Biochemist: The target is a putative XRE-type DNA-binding protein from Longimicrobium, possibly just one domain of it: MIGHVTPADANIFADLGFEPIEAASLFLRSQLMRELVVIMRQRELKQQEAAALFGVSQPRVSELKRGKIDSFTIDSLVNMLAHAGMEVRVSLKKADEPRVVAPEVEEEWPEPEHALG

The starting antibody Fv is: VH: EVQLQESGPSLVKPSQTLSLTCSVTGDSFIELLWSWIRKFPGNKLEYMGYIWNDGTAEYHPSLKSRISITRDTSKNQYYLQLNSVTTEDTATYYCASADLDVWGAGTTVTVSS VL: DIVLTQSPATLSVTPGDSVSLSCRASQSIDYMLHWYQQKSHESPRLLIKYASTRMSGIPSRFSGSGSGTDFTLSINSVETEDFGMYFCQQDYDDPLTFGGGTKLEIK

This is the structural model for those sequences.
Amino acid sequence: MIGHVTPADANIFADLGFEPIEAASLFLRSQLMRELVVIMRQRELKQQEAAALFGVSQPRVSELKRGKIDSFTIDSLVNMLAHAGMEVRVSLKKADEPRVVAPEVEEEWPEPEHALG
Amino acid sequence: EVQLQESGPSLVKPSQTLSLTCSVTGDSFIELLWSWIRKFPGNKLEYMGYIWNDGTAEYHPSLKSRISITRDTSKNQYYLQLNSVTTEDTATYYCASADLDVWGAGTTVTVSS
Amino acid sequence: DIVLTQSPATLSVTPGDSVSLSCRASQSIDYMLHWYQQKSHESPRLLIKYASTRMSGIPSRFSGSGSGTDFTLSINSVETEDFGMYFCQQDYDDPLTFGGGTKLEIK
């Protein structure tokens, strides 16, 4: 059975009419929340087990599964992922410029040069 | 405030596909998941499944082989498709927020020859 | 699936009576139980979250208690607008399940 699937990098909040800055924050939080739910499914965790793994209360896991995005900050989601043994890595891409093909993946991490977005 | 409204046929014949639409309107409403629930004659409620805003859906195991939940984000609409219906699928169908705090008005569907 | 058993199935009362509705779970669900009211021709309304937390706008005559397997919804001094169906719902494990309901009706 095939349902409608939004591409992983598509910002559905822009489709819903949110302002670009708000949509960017919502999109990132929604992706992190989805990753936590995927962990629960892949590891076949009951809600109580997930609470223990993520280091939160059962109501917090319920809120996560119910998609209560306003109840979560990026910080809280990163902490939950870390408790589950997941590393969160951040990369930045300038939104309005042509994609820049930087040196390949095996180089050391570049220092953020002047942090202009 | 958010309003949910179900729409679709009130009568479906056995073996056909039941198709329902949930329309979400109102002020900005931030929900990652939308749910479908049905209430049978005799007042039994069954949680049917939900859909993430990214289109990924999860279903009650008993319905998994014949249910599809999809969405159109540009219309803020969510769809339920239930294949191969029988008279036992006669129910009032609701869409709701995933925490079941906000419910639509419900639409009654009768499956009958 | 976690089975929720509500009793009684029907409760006939006169306005002004105080009543208790029971919900029992087939296994411990800690406090992860919610209560709904559904009046005739209306959609369900969430009354109580997490066994005892009354939702905003719900009259103080409604209260919830219990944990583990046994839960109670109490209505102190039933009013005429309270008649209808009451459902419990567990939020402990998937799939989410509902009790069979208690009908509160006028005697």

Where do they meet?

Structural biologist: On a largely helical surface. Binder residues carry H: or L: and are numbered sequentially along each chain; target residues have no prefix. CDR-H1 lies against F13, F18, L26 and I69, CDR-H2 faces R34 and R41, and CDR-H3 meets R66 and K68. The light chain reaches K46 to Q48 and Q58 to R66. All structures and binding outcomes here are computational estimates, and none has been measured.

Biochemist: The first design is H:L33Y/L:D91N. The leucine rests against R66, while the aspartate forms a salt bridge with R66 and hydrogen bonds with S62 and Q47. What happens?

Structural biologist: The pair is predicted to be deleterious, so the starting design remains the current lead. No reliable pose emerges. Added bulk and a lost negative charge beside R66 are both plausible causes.

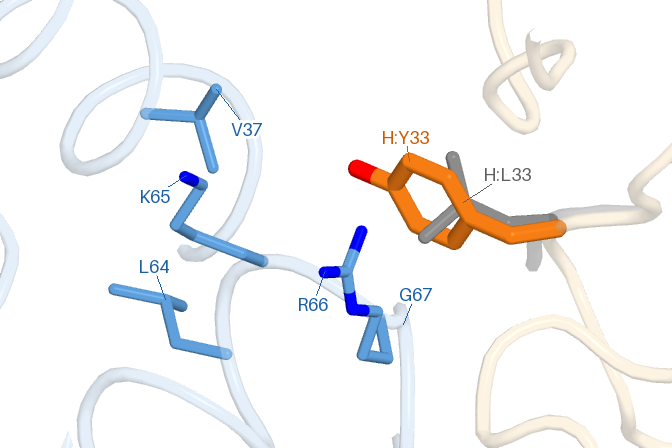
H:L33Y near K65, R66 and G67, with the old side chain gray, the new one orange and target residues blue. Here and below, any dashes link polar atoms that lie close in one sampled model; the text follows the consensus of the predictions, so the two can differ.

Biochemist: And H:L33F/L:L96K, where both leucines touch R66?

Structural biologist: The prediction is strongly deleterious, with no dependable placement. The ring may crowd R66, and the lysine may repel it.

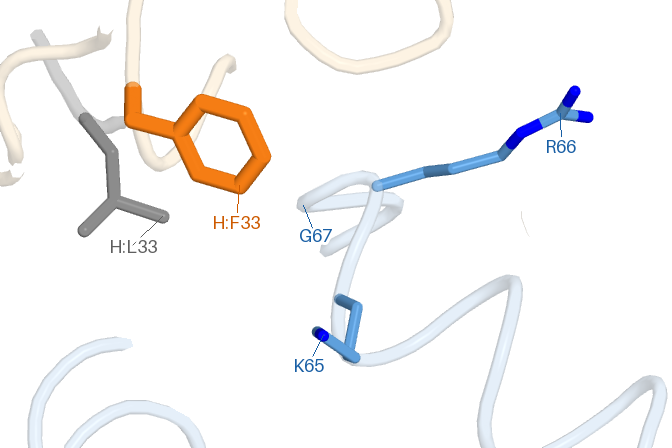
H:L33F beside K65, R66 and G67.

Biochemist: H:I30F/L:D91Q changes that aspartate again, along with an isoleucine nestled against F18, L26, I69 and D70.

Structural biologist: It is predicted to be deleterious. The phenylalanine only grazes F18. The glutamine hydrogen-bonds to S62 and touches R66, but cannot form a salt bridge, and L:D93 loses its bridge to K46. Poorer hydrophobic fit and weaker charge pairing could both contribute.

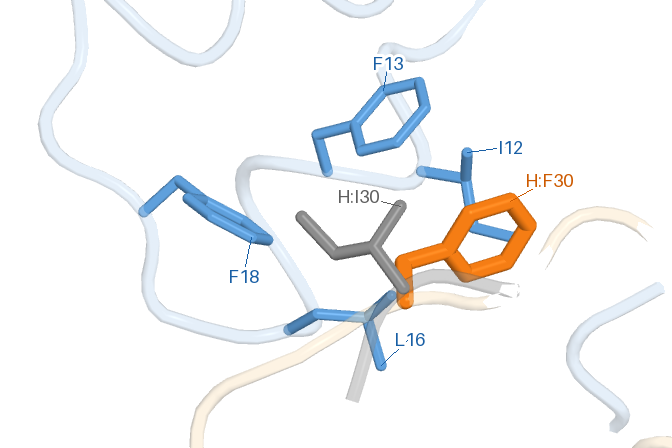
H:I30F with I12, F13, L16 and F18, the old binder overlaid on the new pose.

Biochemist: What about H:L33W/H:T56D/H:E58Q/H:A98Q? H:L33 and H:A98 contact R66, H:T56 brushes R34, and H:E58 pairs with R41.

Structural biologist: A strongly deleterious effect is predicted, and the pose is too uncertain to read. Larger side chains around R66 and removal of R41's acidic partner are both suspects.

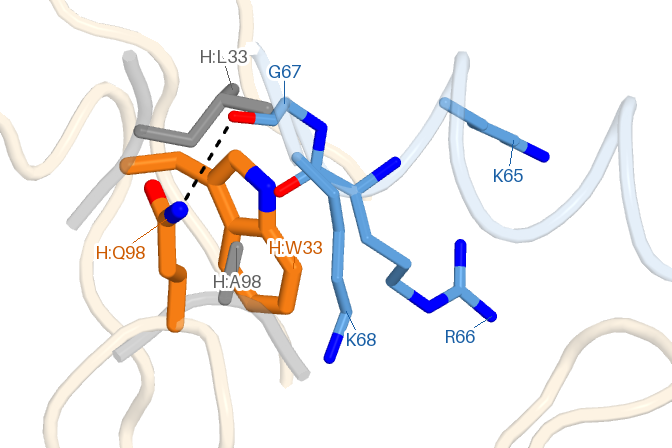
H:L33W/H:A98Q beside K65, R66, G67 and K68.

Biochemist: H:L33Y/L:D94H replaces the leucine on R66 and an aspartate paired with K65.

Structural biologist: This is predicted to be strongly deleterious, again without a trustworthy pose. Every aromatic residue so far at H:33 accompanies a setback, which suggests limited room, although each comes with other replacements.

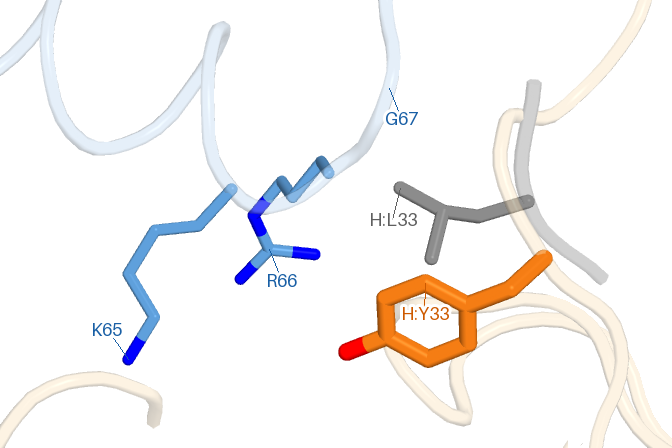
H:L33Y with K65, R66 and G67.

Biochemist: In H:D54Y/L:Y31V, the aspartate has a salt bridge to R34 and the tyrosine lies on P59. How does that fare?

Structural biologist: It is predicted to be neutral, and the current lead stays. H:Y54 packs against I12 and R34, while L:V31 makes no stable contact. New packing may offset what is lost, or neither original contact may matter much.

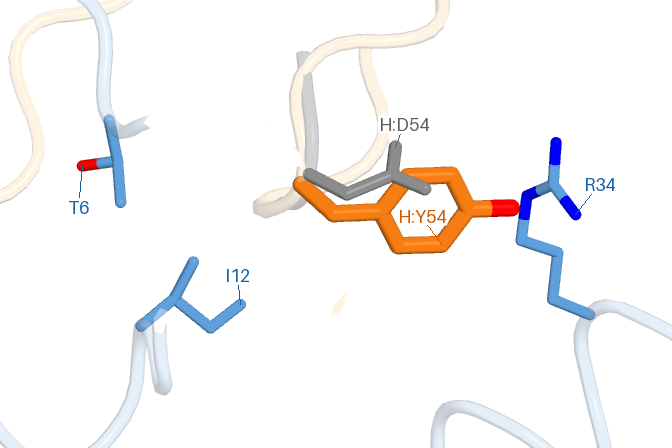
H:D54Y among T6, I12 and R34.

Biochemist: H:I30M/H:D54L/L:Y31H/L:D91E revisits the isoleucine on the F18 patch, the partner of R34, the tyrosine on P59 and the aspartate at R66.

Structural biologist: Neutral again, by prediction. H:M30 keeps F18 and L26, and H:L54 spreads across I12, F27, S30 and R34. L:H31 loses hold of P59, and L:E91 bonds to S62 without bridging to R66. H:E31 also loses its bridge to K68. Extra hydrophobic packing may balance these losses.

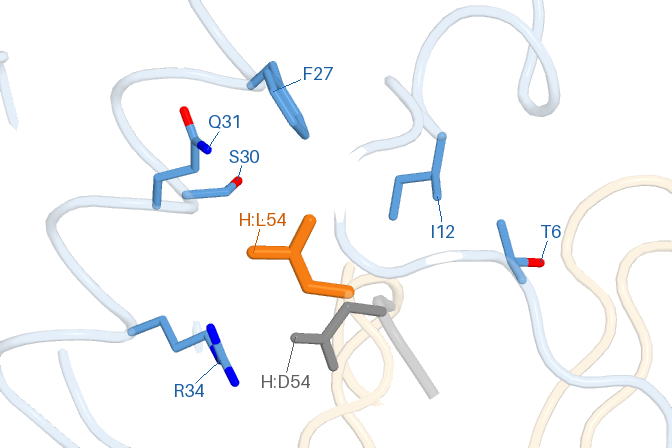
H:D54L with I12, F27, S30 and R34.

Biochemist: Then comes H:E31Y/H:L33Q/H:A98W/L:D91L. The glutamate pairs with K68, and the others all contact R66.

Structural biologist: The combination is predicted to be deleterious, and no convincing pose results. It remodels much of the arginine's surroundings, adding bulk and removing charge, so no single replacement can be blamed.

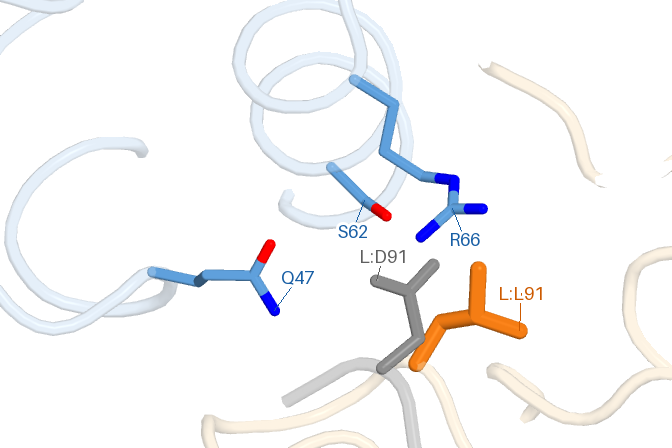
L:D91L near Q47, S62 and R66.

Biochemist: What of H:T56D/H:D99Q? The threonine only skims R34, and the aspartate forms a salt bridge with K68.

Structural biologist: Their joint effect is predicted to be neutral, so neither is kept. H:D56 bridges to R34 and R41. H:Q99 still touches K68, but that lysine loses its bridges to H:99 and H:E31. Charge pairing seems simply to move from one patch to another.

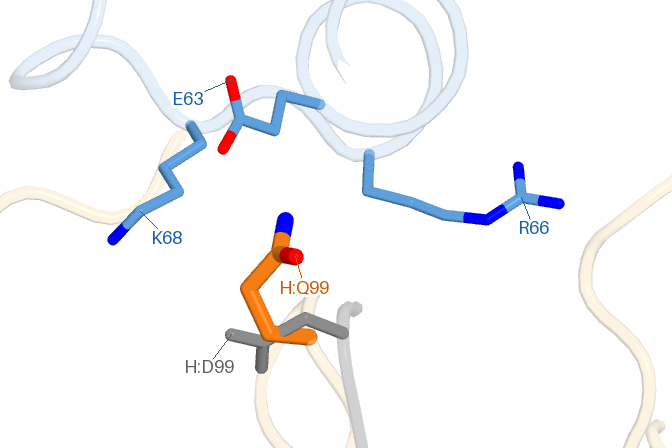
H:D99Q beside E63, R66 and K68.

Biochemist: H:E31L/H:G55M replaces the glutamate paired with K68 and a glycine that has no steady contact.

Structural biologist: This is predicted to be beneficial, and it becomes the current lead. Neither new side chain holds a steady contact, and the bridge from L:D91 to R66 disappears, so the contacts do not explain the gain.

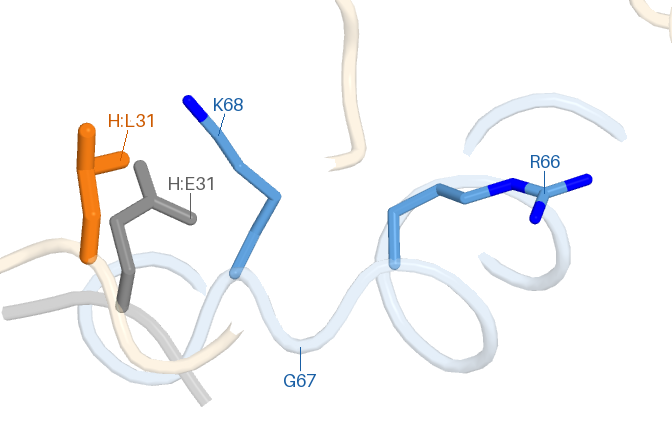
H:E31L near R66, G67 and K68.

Biochemist: On that background, how about H:F29W/H:A98Y? The phenylalanine touches F18, and the alanine R66.

Structural biologist: The predicted effect is strongly deleterious, with no credible pose. Both side chains grow, and either might overfill its space.

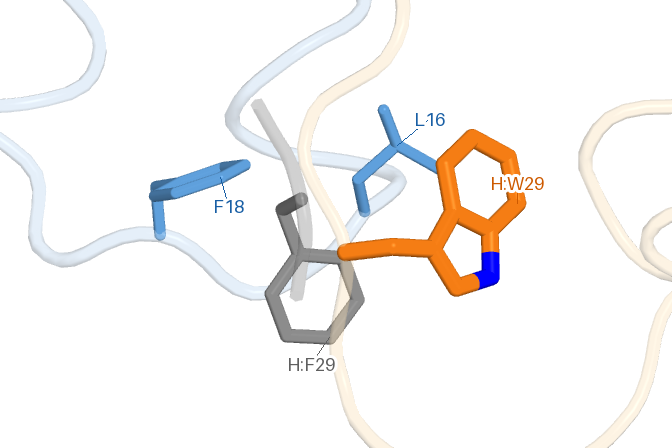
H:F29W beside L16 and F18.

Biochemist: Next is H:L31M/H:L33A. In the current lead, H:L31 has no stable partner, and H:L33 lies against R66 and G67.

Structural biologist: The pair is predicted to be beneficial, and both carry forward. H:M31 packs against G67 and K68, while H:A33 only grazes R66 and G67. H:L32 gains a backbone-to-backbone hydrogen bond with G67, and H:W52 now reaches M33 and bonds to the K65 backbone. The smaller alanine may let the main chains approach, although the methionine could also contribute.

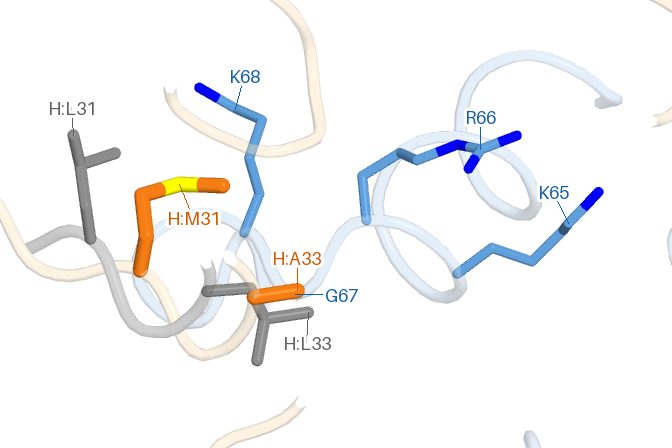
H:L31M/H:L33A along K65, R66, G67 and K68.

Biochemist: And H:M31L/H:L32I/H:N53V/H:T56G? The methionine touches G67 and K68, and the leucine contacts F13, S30, M33, G67 and I69. The asparagine meets I12, and the threonine now hydrogen-bonds to R34.

Structural biologist: Together they are predicted to be beneficial, giving a new current lead. H:L31 touches K68, H:I32 keeps F13, I69 and the G67 backbone bond, and H:V53 puts a nonpolar group on I12. H:G56 has no steady contact. H:D54 trades R34 for a hydrogen bond to S30, H:M55 settles on R34, and L:D91 regains its bridge to R66. The glycine may help CDR-H2 rearrange, but its share cannot be separated.

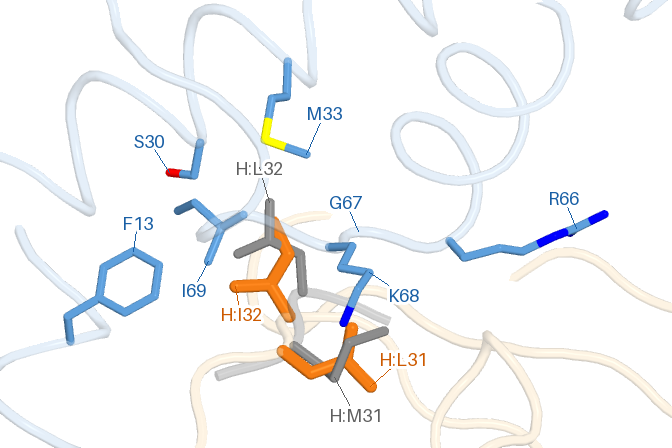
H:L32I/H:M31L with F13, G67, K68 and I69.

Biochemist: Now H:I32N/H:A33D/H:A98E/L:Y92L. The isoleucine packs on F13, G67 and I69, both alanines sit by R66, and the tyrosine hydrogen-bonds to Q48.

Structural biologist: That is predicted to be strongly deleterious. The pose shifts: H:N32 bonds to K68, H:D33 forms a salt bridge with it, and H:E98 merely brushes it. L:L92 loses the Q48 bond, and L:D94 and L:L96 let go of R66. Adding acids against a basic surface apparently cannot make up for the lost hydrophobic packing and backbone bond.

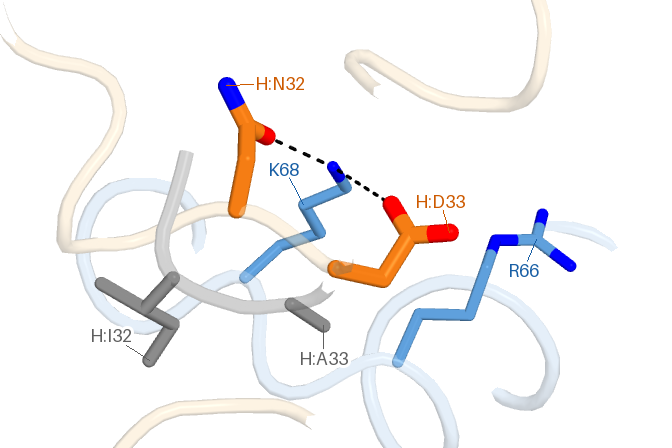
H:I32N/H:A33D near R66 and K68, the old binder overlaid on the new pose.

Biochemist: H:I32S/H:A98K/L:Y31E/L:Y92S changes the same isoleucine, the alanine on R66, and the tyrosines on P59 and Q48.

Structural biologist: Here too the prediction is strongly deleterious. H:S32 only skims R66 and G67, L:S92 brushes Q47, and neither H:K98 nor L:E31 finds a steady partner. Both polar replacements at H:32 abandon F13 and I69, which suggests a need for a nonpolar residue. Lysine near R66 may also be repelled.

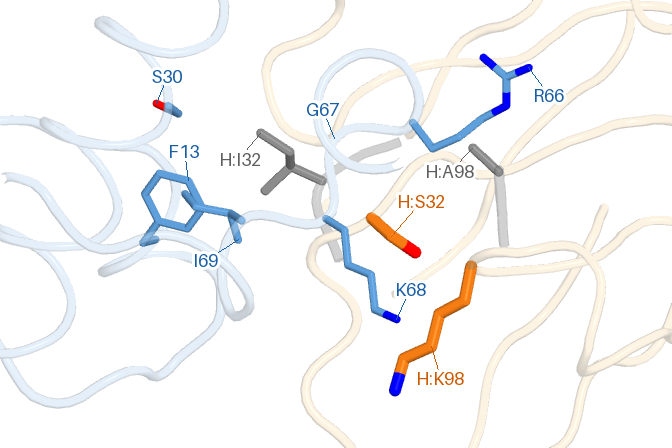
H:I32S/H:A98K with F13, R66, G67 and I69.

Biochemist: What happens with H:M55Q/L:D94W? The methionine lies on R34, and the aspartate now bridges to K65 and R66.

Structural biologist: The pair is predicted to be beneficial and takes over as the current lead. H:Q55 keeps the R34 packing and adds hydrogen bonds to S30 and Q31. L:W94 only grazes R66, but H:Y50 now packs against K65 and R66, and H:A33 against R66. These gains may outweigh the lost salt bridges, though neither replacement appears alone.

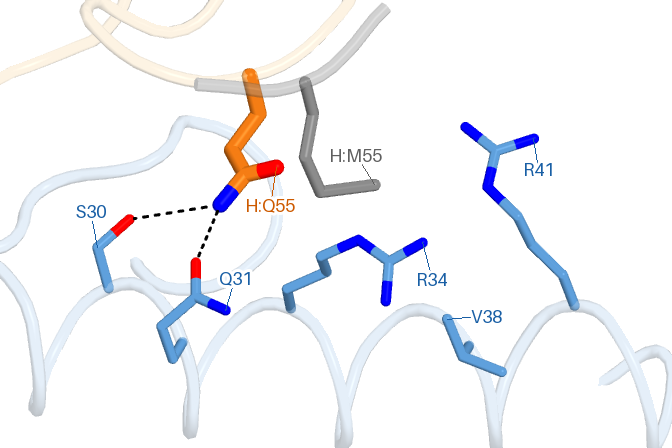
H:M55Q beside S30, Q31 and R34.

Biochemist: Which design is best overall?

Structural biologist: That last one, which is predicted to be far better than the start and has a confidently modelled interface. It carries H:E31L/H:L32I/H:L33A/H:N53V/H:G55Q/H:T56G/L:D94W: VH: EVQLQESGPSLVKPSQTLSLTCSVTGDSFILIAWSWIRKFPGNKLEYMGYIWVDQGAEYHPSLKSRISITRDTSKNQYYLQLNSVTTEDTATYYCASADLDVWGAGTTVTVSS VL: DIVLTQSPATLSVTPGDSVSLSCRASQSIDYMLHWYQQKSHESPRLLIKYASTRMSGIPSRFSGSGSGTDFTLSINSVETEDFGMYFCQQDYDWPLTFGGGTKLEIK

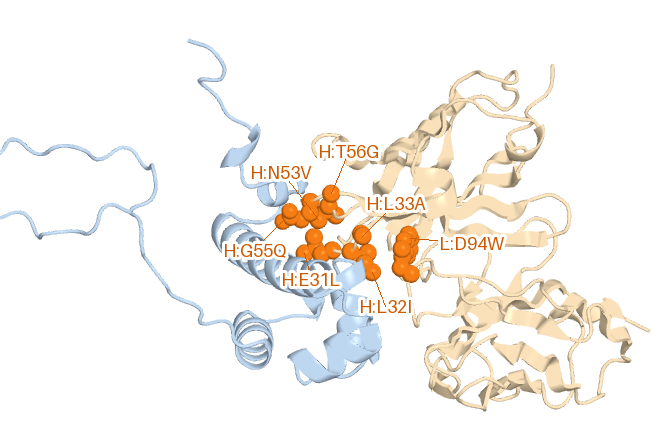
The whole final complex, with the target pale blue, the binder pale orange and side chains that differ from the start as orange spheres.

Biochemist: So what does this target want from a binder?

Structural biologist: The predictions favor a nonpolar CDR-H1 that lies close to the target's backbone. In the final model its contacts are redistributed: H:L31 covers F13, F18 and L26, H:I32 rests on K68, and H:L31 and H:A33 form backbone bonds with I69 and R66.

Around R66, they favor small residues at H:33 and H:98, leucine at L:96, and aspartate at L:91, which also bonds to S62. In CDR-H2, they favor aromatic H:Y50 and H:W52 against K65 and R66, nonpolar H:V53 on F13, hydrogen-bonding H:Q55 at S30 and Q31, and acidic H:E58 by R41 and K65. The light chain adds packing on P59 and hydrogen bonds to Q48 and Q58.

They argue against bulk at H:33 or H:98, polar residues at H:32, and lysine near R66. Salt bridges from H:31, H:54 and L:94 appear dispensable, so a basic surface does not call for acids everywhere. Since every design changes several positions, these preferences remain inferences.